# A nanobody against Prochlorococcus Psb28

The surface this nanobody covers on Psb28, a photosystem II reaction center protein from Prochlorococcus, consists of the edge of a β-strand and the face of a neighbouring helix.

Target sequence: MTKINENVAIQFVKGENEKDQPEIRLFRNLDGKKGKAVYKFYKPKTITLTNYKSVQRMFLIDSEGVLSTKKIDLSISEDHVKEVKSTYNWNSEEEFERFMRFASRYANSLSQN

Starting nanobody: QVQLQESGGGLVQAGGSLRLSCAASGRISGVKLIAWFRQTPGKEREFVAAIHRKVSITLYADSVKGRLTISRGNAKNTVSLQMNVLKPDDTAVYYCAAIYSLDVDKPAYWGQGTQVTVSS

Numbering is sequential along each chain, without an antibody scheme. In the starting design, the binder's CDR2 and adjoining framework lie along the target strand, making backbone hydrogen bonds to target Ile24, Leu26 and Arg28. The tip of CDR2 meets the helix at target Ala107, Leu110 and Ser111, while CDR3 reaches target Met100, Ala103, Ser104 and Arg28.

All structures and outcomes here are computed rather than measured, each effect coming from a comparison of predicted interfaces. Every variant is made from the running best and judged against it.

## CDR2 along the helix and strand

The first substitution is Lys54→Phe, at the tip of the binder's CDR2, where the lysine rests against target Ser111. It is predicted to be advantageous, and the variant becomes the running best. The phenylalanine only grazes Ser111, so the contacts do not explain the gain.

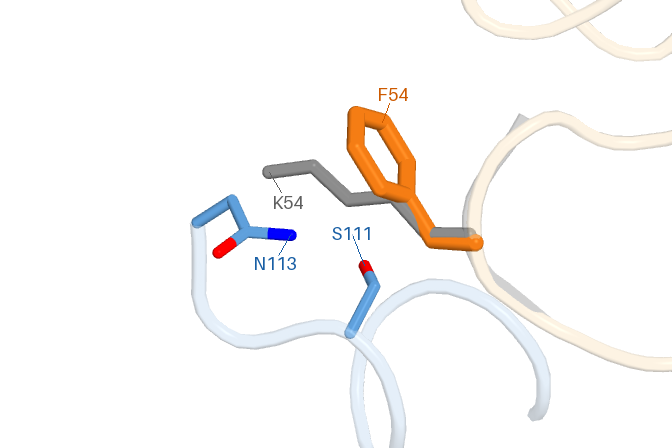
Lys54→Phe near target Ser111 and Asn113, with the old side chain in gray, the new one in orange and target residues in blue. The close-ups each come from a single predicted structure, whose polar contacts are dashed; a bond that most other predictions lack is treated as absent in the text.

Next comes Ile57→Leu + Ile99→Leu. Binder Ile57 lies against target Ile24, while Ile99, in CDR3, has no lasting contact with the target. The modelled interaction gets stronger, and both leucines are carried forward. Leu57 still meets Ile24, and Leu99 stays clear of the target. A different branch point may fit better against Ile24, or Leu99 may act through the shape of CDR3; the pair cannot tell us which.

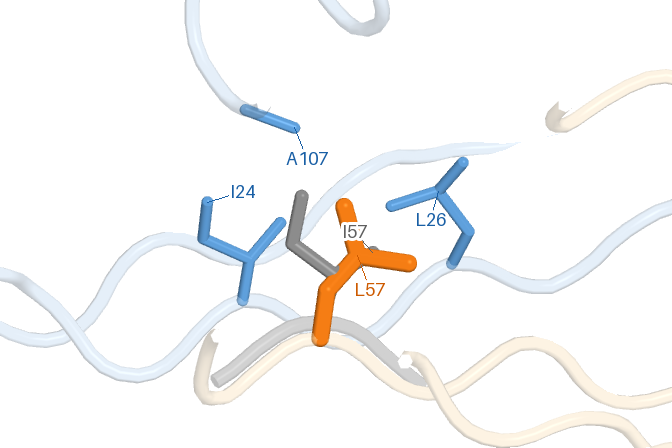
Ile57→Leu with target Ile24, Leu26 and Ala107.

Leu57→Asn puts an amide of similar size in place of the binder leucine that touches target Ile24. Computed binding goes down sharply, and Leu57 stays. The prediction no longer settles on a reliable complex. Presumably an amide here gives up its water and finds no hydrogen-bonding partner among the nonpolar side chains.

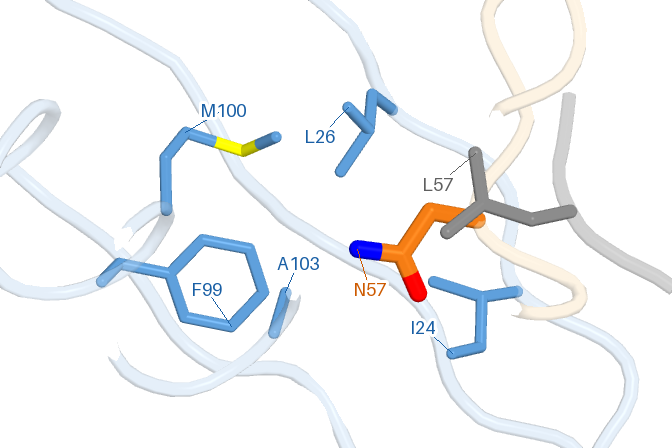
Leu57→Asn with target Ile24, Leu26, Phe99, Met100 and Ala103.

Thr58→Ile changes a binder residue whose backbone pairs with that of target Ile24 and Leu26. The substitution is predicted to be tolerated, with no clear gain, so the threonine is retained. Ile58 makes the same backbone bonds, although binder Phe54 loses its light contact with target Ser111. Both residues are β-branched and suit a strand, and the pairing appears not to need the hydroxyl.

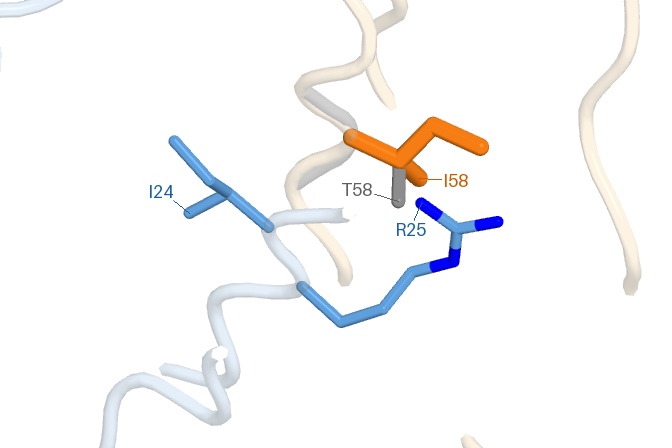
Thr58→Ile with target Ile24 and Arg25.

With Val55→Gln we return to the tip of CDR2, where the valine sits against target Leu110 and Ser111. This variant comes out far behind in the prediction and is dropped. The glutamine hydrogen-bonds to target Gln21 and the backbone of Ala107, and lies against Ala107 and Leu110; binder Leu57 also picks up target Leu26. More contacts need not make a better interface. The likely trouble is that the new bonds do not repay putting a longer, polar side chain where a compact, nonpolar one fitted.

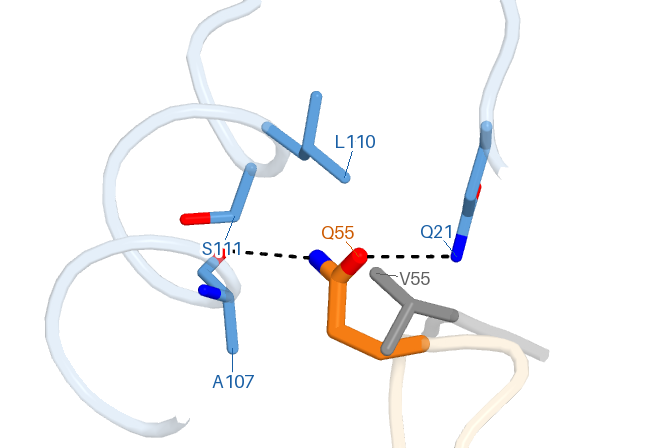
Val55→Gln with target Gln21, Ala107, Leu110 and Ser111.

## CDR3 and the CDR2 backbone

Asp105→Gln removes the charge from the CDR3 aspartate that forms a salt bridge with target Arg28. The modelled interaction gets much weaker, so the aspartate stays. Gln105 finds no stable partner, and binder Val55 loses touch with target Ser111. A neutral amide seems a poor replacement for a carboxylate opposite the arginine's positive charge.

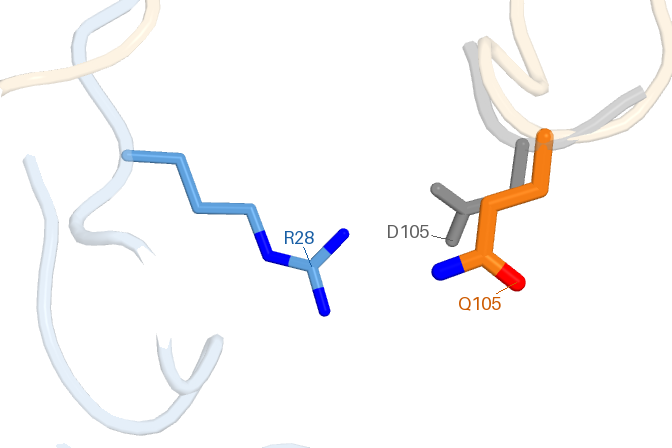
Asp105→Gln with target Arg28.

Ser56→Gly + Asp105→Ser alters both binder loops. Ser56 hydrogen-bonds through its backbone to target Gln21 and Ile24, and Asp105 pairs with target Arg28. The combination is predicted to be severely damaging, and neither substitution is kept. No dependable binding geometry emerges. Glycine could loosen the start of the paired strand, but losing the charge at 105 may be enough by itself, so we cannot assign blame to Gly56.

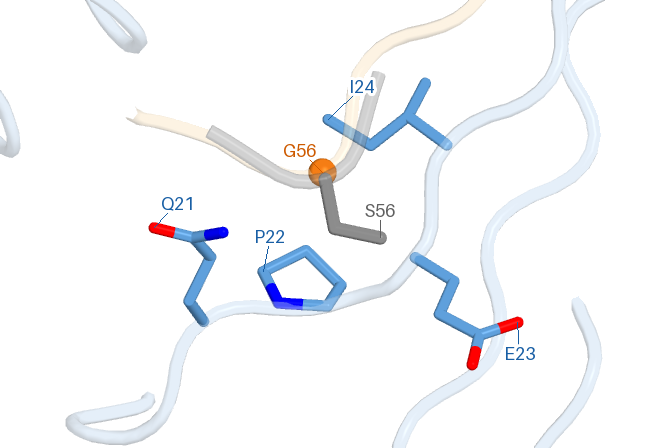
Ser56→Gly with target Gln21, Pro22, Glu23 and Ile24.

Leu102→Gly strips away the CDR3 side chain that covers target Met100 and Ala103 on the helix. Computed binding falls steeply, and the running best is unchanged. The binder can no longer be placed with confidence. Glycine leaves this nonpolar patch uncovered and makes the loop more flexible, and either could contribute.

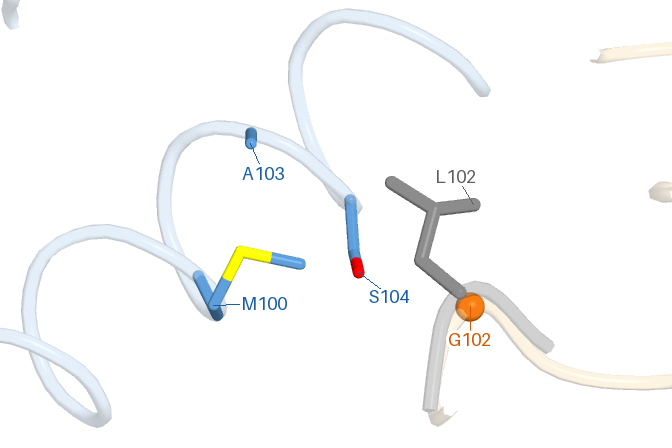
Leu102→Gly, with the variant laid onto the earlier design's pose, beside target Met100, Ala103 and Ser104.

## Facing the target helix

His52→Met replaces a CDR2 histidine that just brushes target Ala107. In the prediction it comes out a long way behind, and His52 is retained. The methionine does settle against Ala107. Binder Lys32 also gains a hydrogen bond to target Asn108 and binder Leu57 reaches target Leu26, while binder Val55 loses target Ser111. These contacts do not account for so large a drop. The histidine may help hold CDR2 in shape, but that is conjecture.

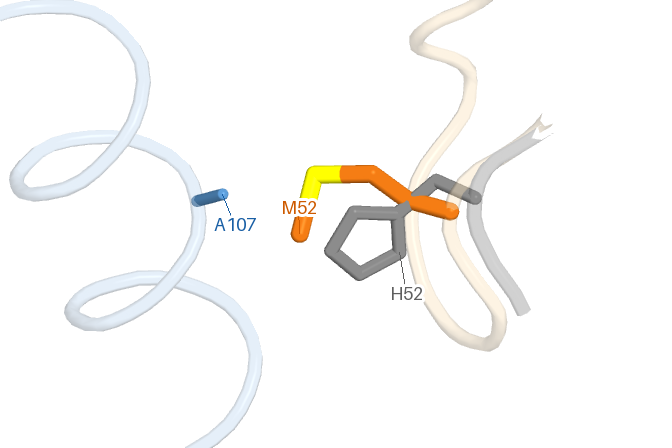
His52→Met with target Ala107.

Leu102→Ile swaps the binder leucine over target Met100 and Ala103 for its isomer. Computed binding is essentially unchanged, and the leucine stays. Ile102 covers the same residues and also target Ser104, while the contact between binder Phe54 and target Ser111 lapses. Set beside the glycine result, this suggests that the site needs nonpolar bulk but is not particular about branching.

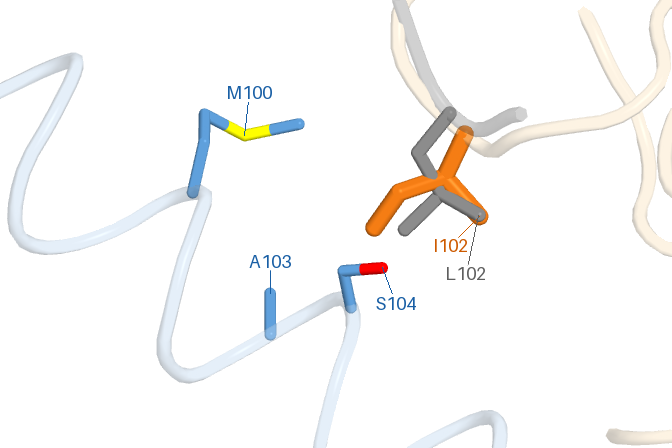
Leu102→Ile with target Met100, Ala103 and Ser104.

Ile28→Thr + Phe54→Lys combines a change in the binder's CDR1, where Ile28 makes no consistent target contact, with restoration of the original residue at 54, where phenylalanine touches target Ser111. The pair is predicted to be tolerated, without an advantage, and is not adopted. Thr28 remains off the interface, and Lys54 rests on Ser111. This tempers the earlier gain from Phe54: its benefit may depend on the rest of the sequence, or Thr28 may offset its loss.

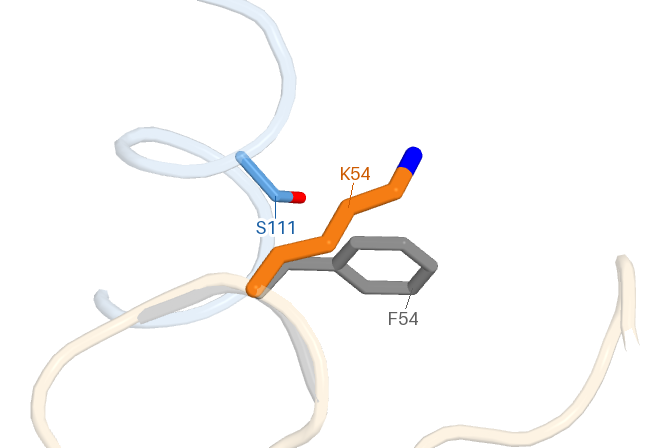
Phe54→Lys with target Ser111.

Val55→Glu introduces a carboxylate where the binder's valine meets target Leu110 and Ser111. The modelled interaction weakens greatly, and the valine is kept. This time the prediction yields no trustworthy arrangement of the chains. Glutamate and glutamine are both longer and more polar than valine, so either size or polarity could be at fault, with the charge perhaps adding a further cost next to Leu110.

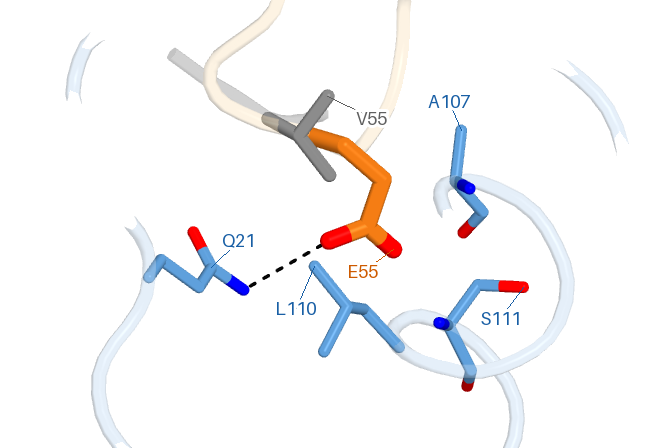
Val55→Glu with target Gln21, Ala107, Leu110 and Ser111.

## Around target Arg28

Val104→Tyr enlarges a CDR3 residue that makes only glancing contact with target Arg28. It is predicted to be strongly damaging and is discarded. The tyrosine lies against Arg28 and hydrogen-bonds to it, which looks favorable and leaves the result unexplained. Possibly the ring is hard to accommodate without straining CDR3.

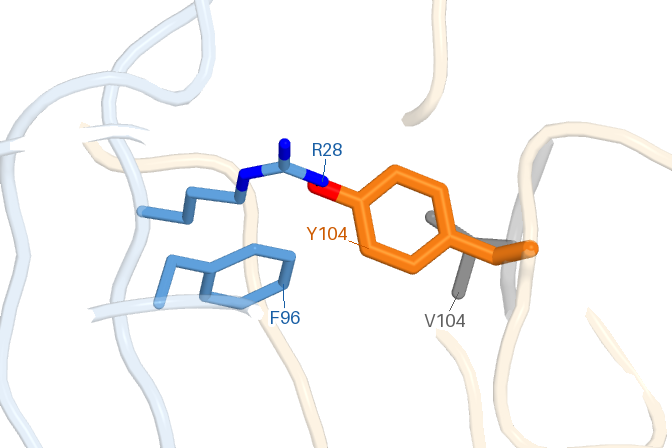
Val104→Tyr with target Arg28 and Phe96.

Asp105→Trp exchanges the binder's salt-bridge partner for target Arg28 for a large aromatic. Computed binding goes down heavily, so Asp105 remains. The indole lies against target Leu26, Arg28 and Phe96, and the binder shifts on the target. Binder Tyr60 now contacts target Glu23 and pairs with the backbone of Ile24, and binder Asp62 meets target Phe27. The backbone bonds from binder Ser56 to target Ile24 and binder Thr58 to target Leu26 are lost, as is the contact of binder Phe54 with target Ser111.

The strand pairing has apparently slipped out of register. Bulk may drive that shift, but what all the replacements at 105 share is loss of the negative charge.

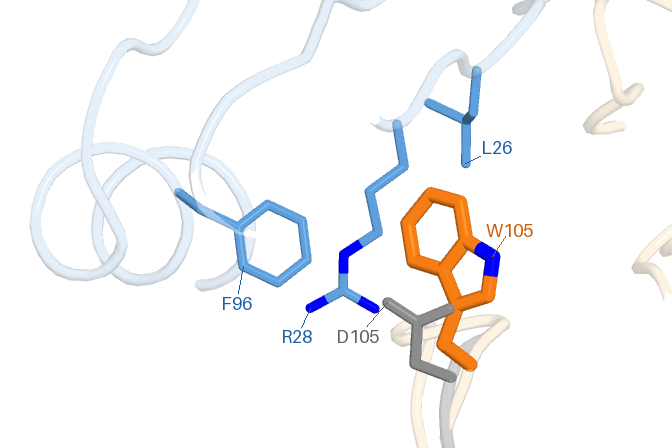
Asp105→Trp, with the old binder laid onto the new pose, beside target Leu26, Arg28 and Phe96.

## Side chains along the paired strand

In Leu57→Met + Ser101→Gly, the binder leucine being replaced touches target Ile24, while the CDR3 serine has no persistent target contact. The variant comes out about level in the prediction, and neither change is carried forward. Met57 keeps the contact with Ile24, and Gly101 makes none. Unless the two effects cancel, position 57 seems to accept several nonpolar shapes, in contrast to the polar asparagine.

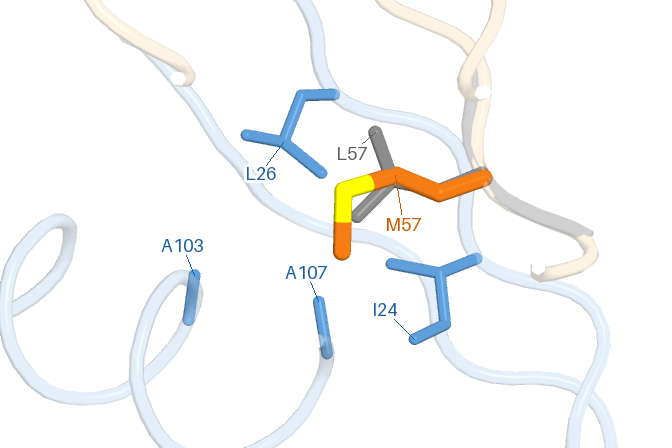
Leu57→Met with target Ile24, Leu26, Ala103 and Ala107.

Thr58→Trp places a large ring on the binder residue that pairs with the backbone of target Ile24 and Leu26. The modelled interaction gets stronger, and this variant becomes the running best. Trp58 preserves the backbone bonds and lies across target Glu23 and Arg25, while binder Ser56 also gains contact with Glu23. Those target side chains project from the same face of the strand. The indole probably covers their aliphatic stems, and may interact with the arginine's charge, at a reach that threonine and isoleucine lack.

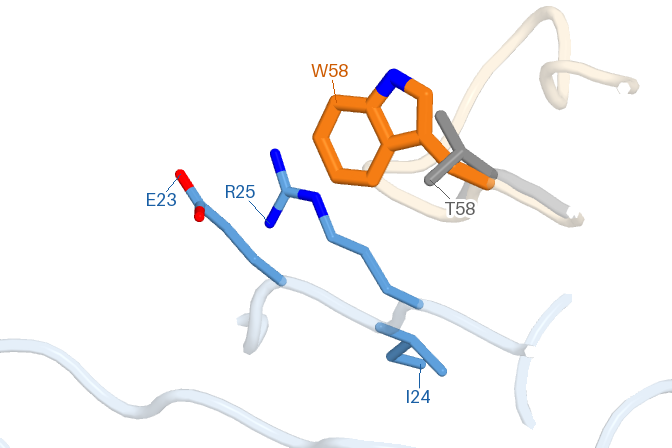
Thr58→Trp with target Glu23, Ile24 and Arg25.

## The assembled interface

The best design overall carries Lys54→Phe + Ile57→Leu + Thr58→Trp + Ile99→Leu. It comes out far ahead of the starting nanobody in the prediction, and its interface is modelled with confidence.

Final nanobody: QVQLQESGGGLVQAGGSLRLSCAASGRISGVKLIAWFRQTPGKEREFVAAIHRFVSLWLYADSVKGRLTISRGNAKNTVSLQMNVLKPDDTAVYYCAALYSLDVDKPAYWGQGTQVTVSS

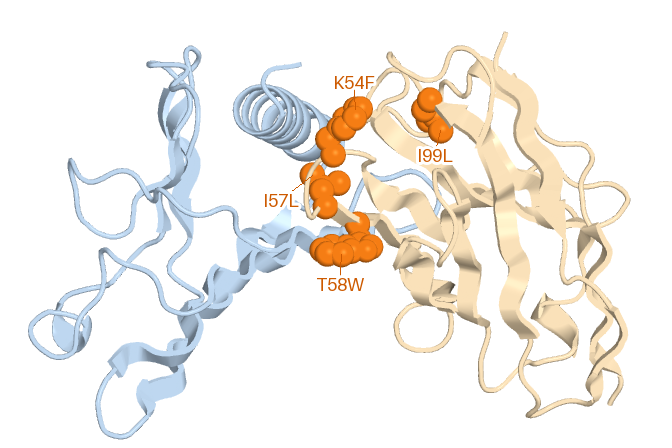
The final complex, with the target in pale blue, the binder in pale orange and side chains that differ from the start as orange spheres.

## What this target wants from a binder

The predictions favor a binder strand held in register with the target's, with binder residues 56, 58, 60 and 62 bonding to the backbone of target Ile24, Leu26 and Arg28. Along it, they favor a nonpolar side chain at binder 57 against target Ile24, and tryptophan at binder 58 over target Glu23 and Arg25. Binder Leu59 covers target Leu26, and binder Tyr60 and Lys65 meet target Phe27, though these positions are untested.

Against the helix, the preference is for a compact valine at binder 55 beside target Leu110, and leucine or isoleucine at binder 102 over target Met100 and Ala103. The case for binder Phe54 is less secure, and Leu99 is never tested alone. Binder His52 and Val104 are worth keeping despite their light contacts. So is binder Asp105, since every variant lacking it fares much worse, although its salt bridge to target Arg28 is not among the contacts identified in the final model.

The predictions argue against polar side chains at binder 55 and 57, glycine at 102, methionine at 52, tyrosine at 104 and loss of the charge at 105. Several of these add hydrogen bonds or packing and still lower computed binding, so a new contact alone is a poor reason to keep a substitution.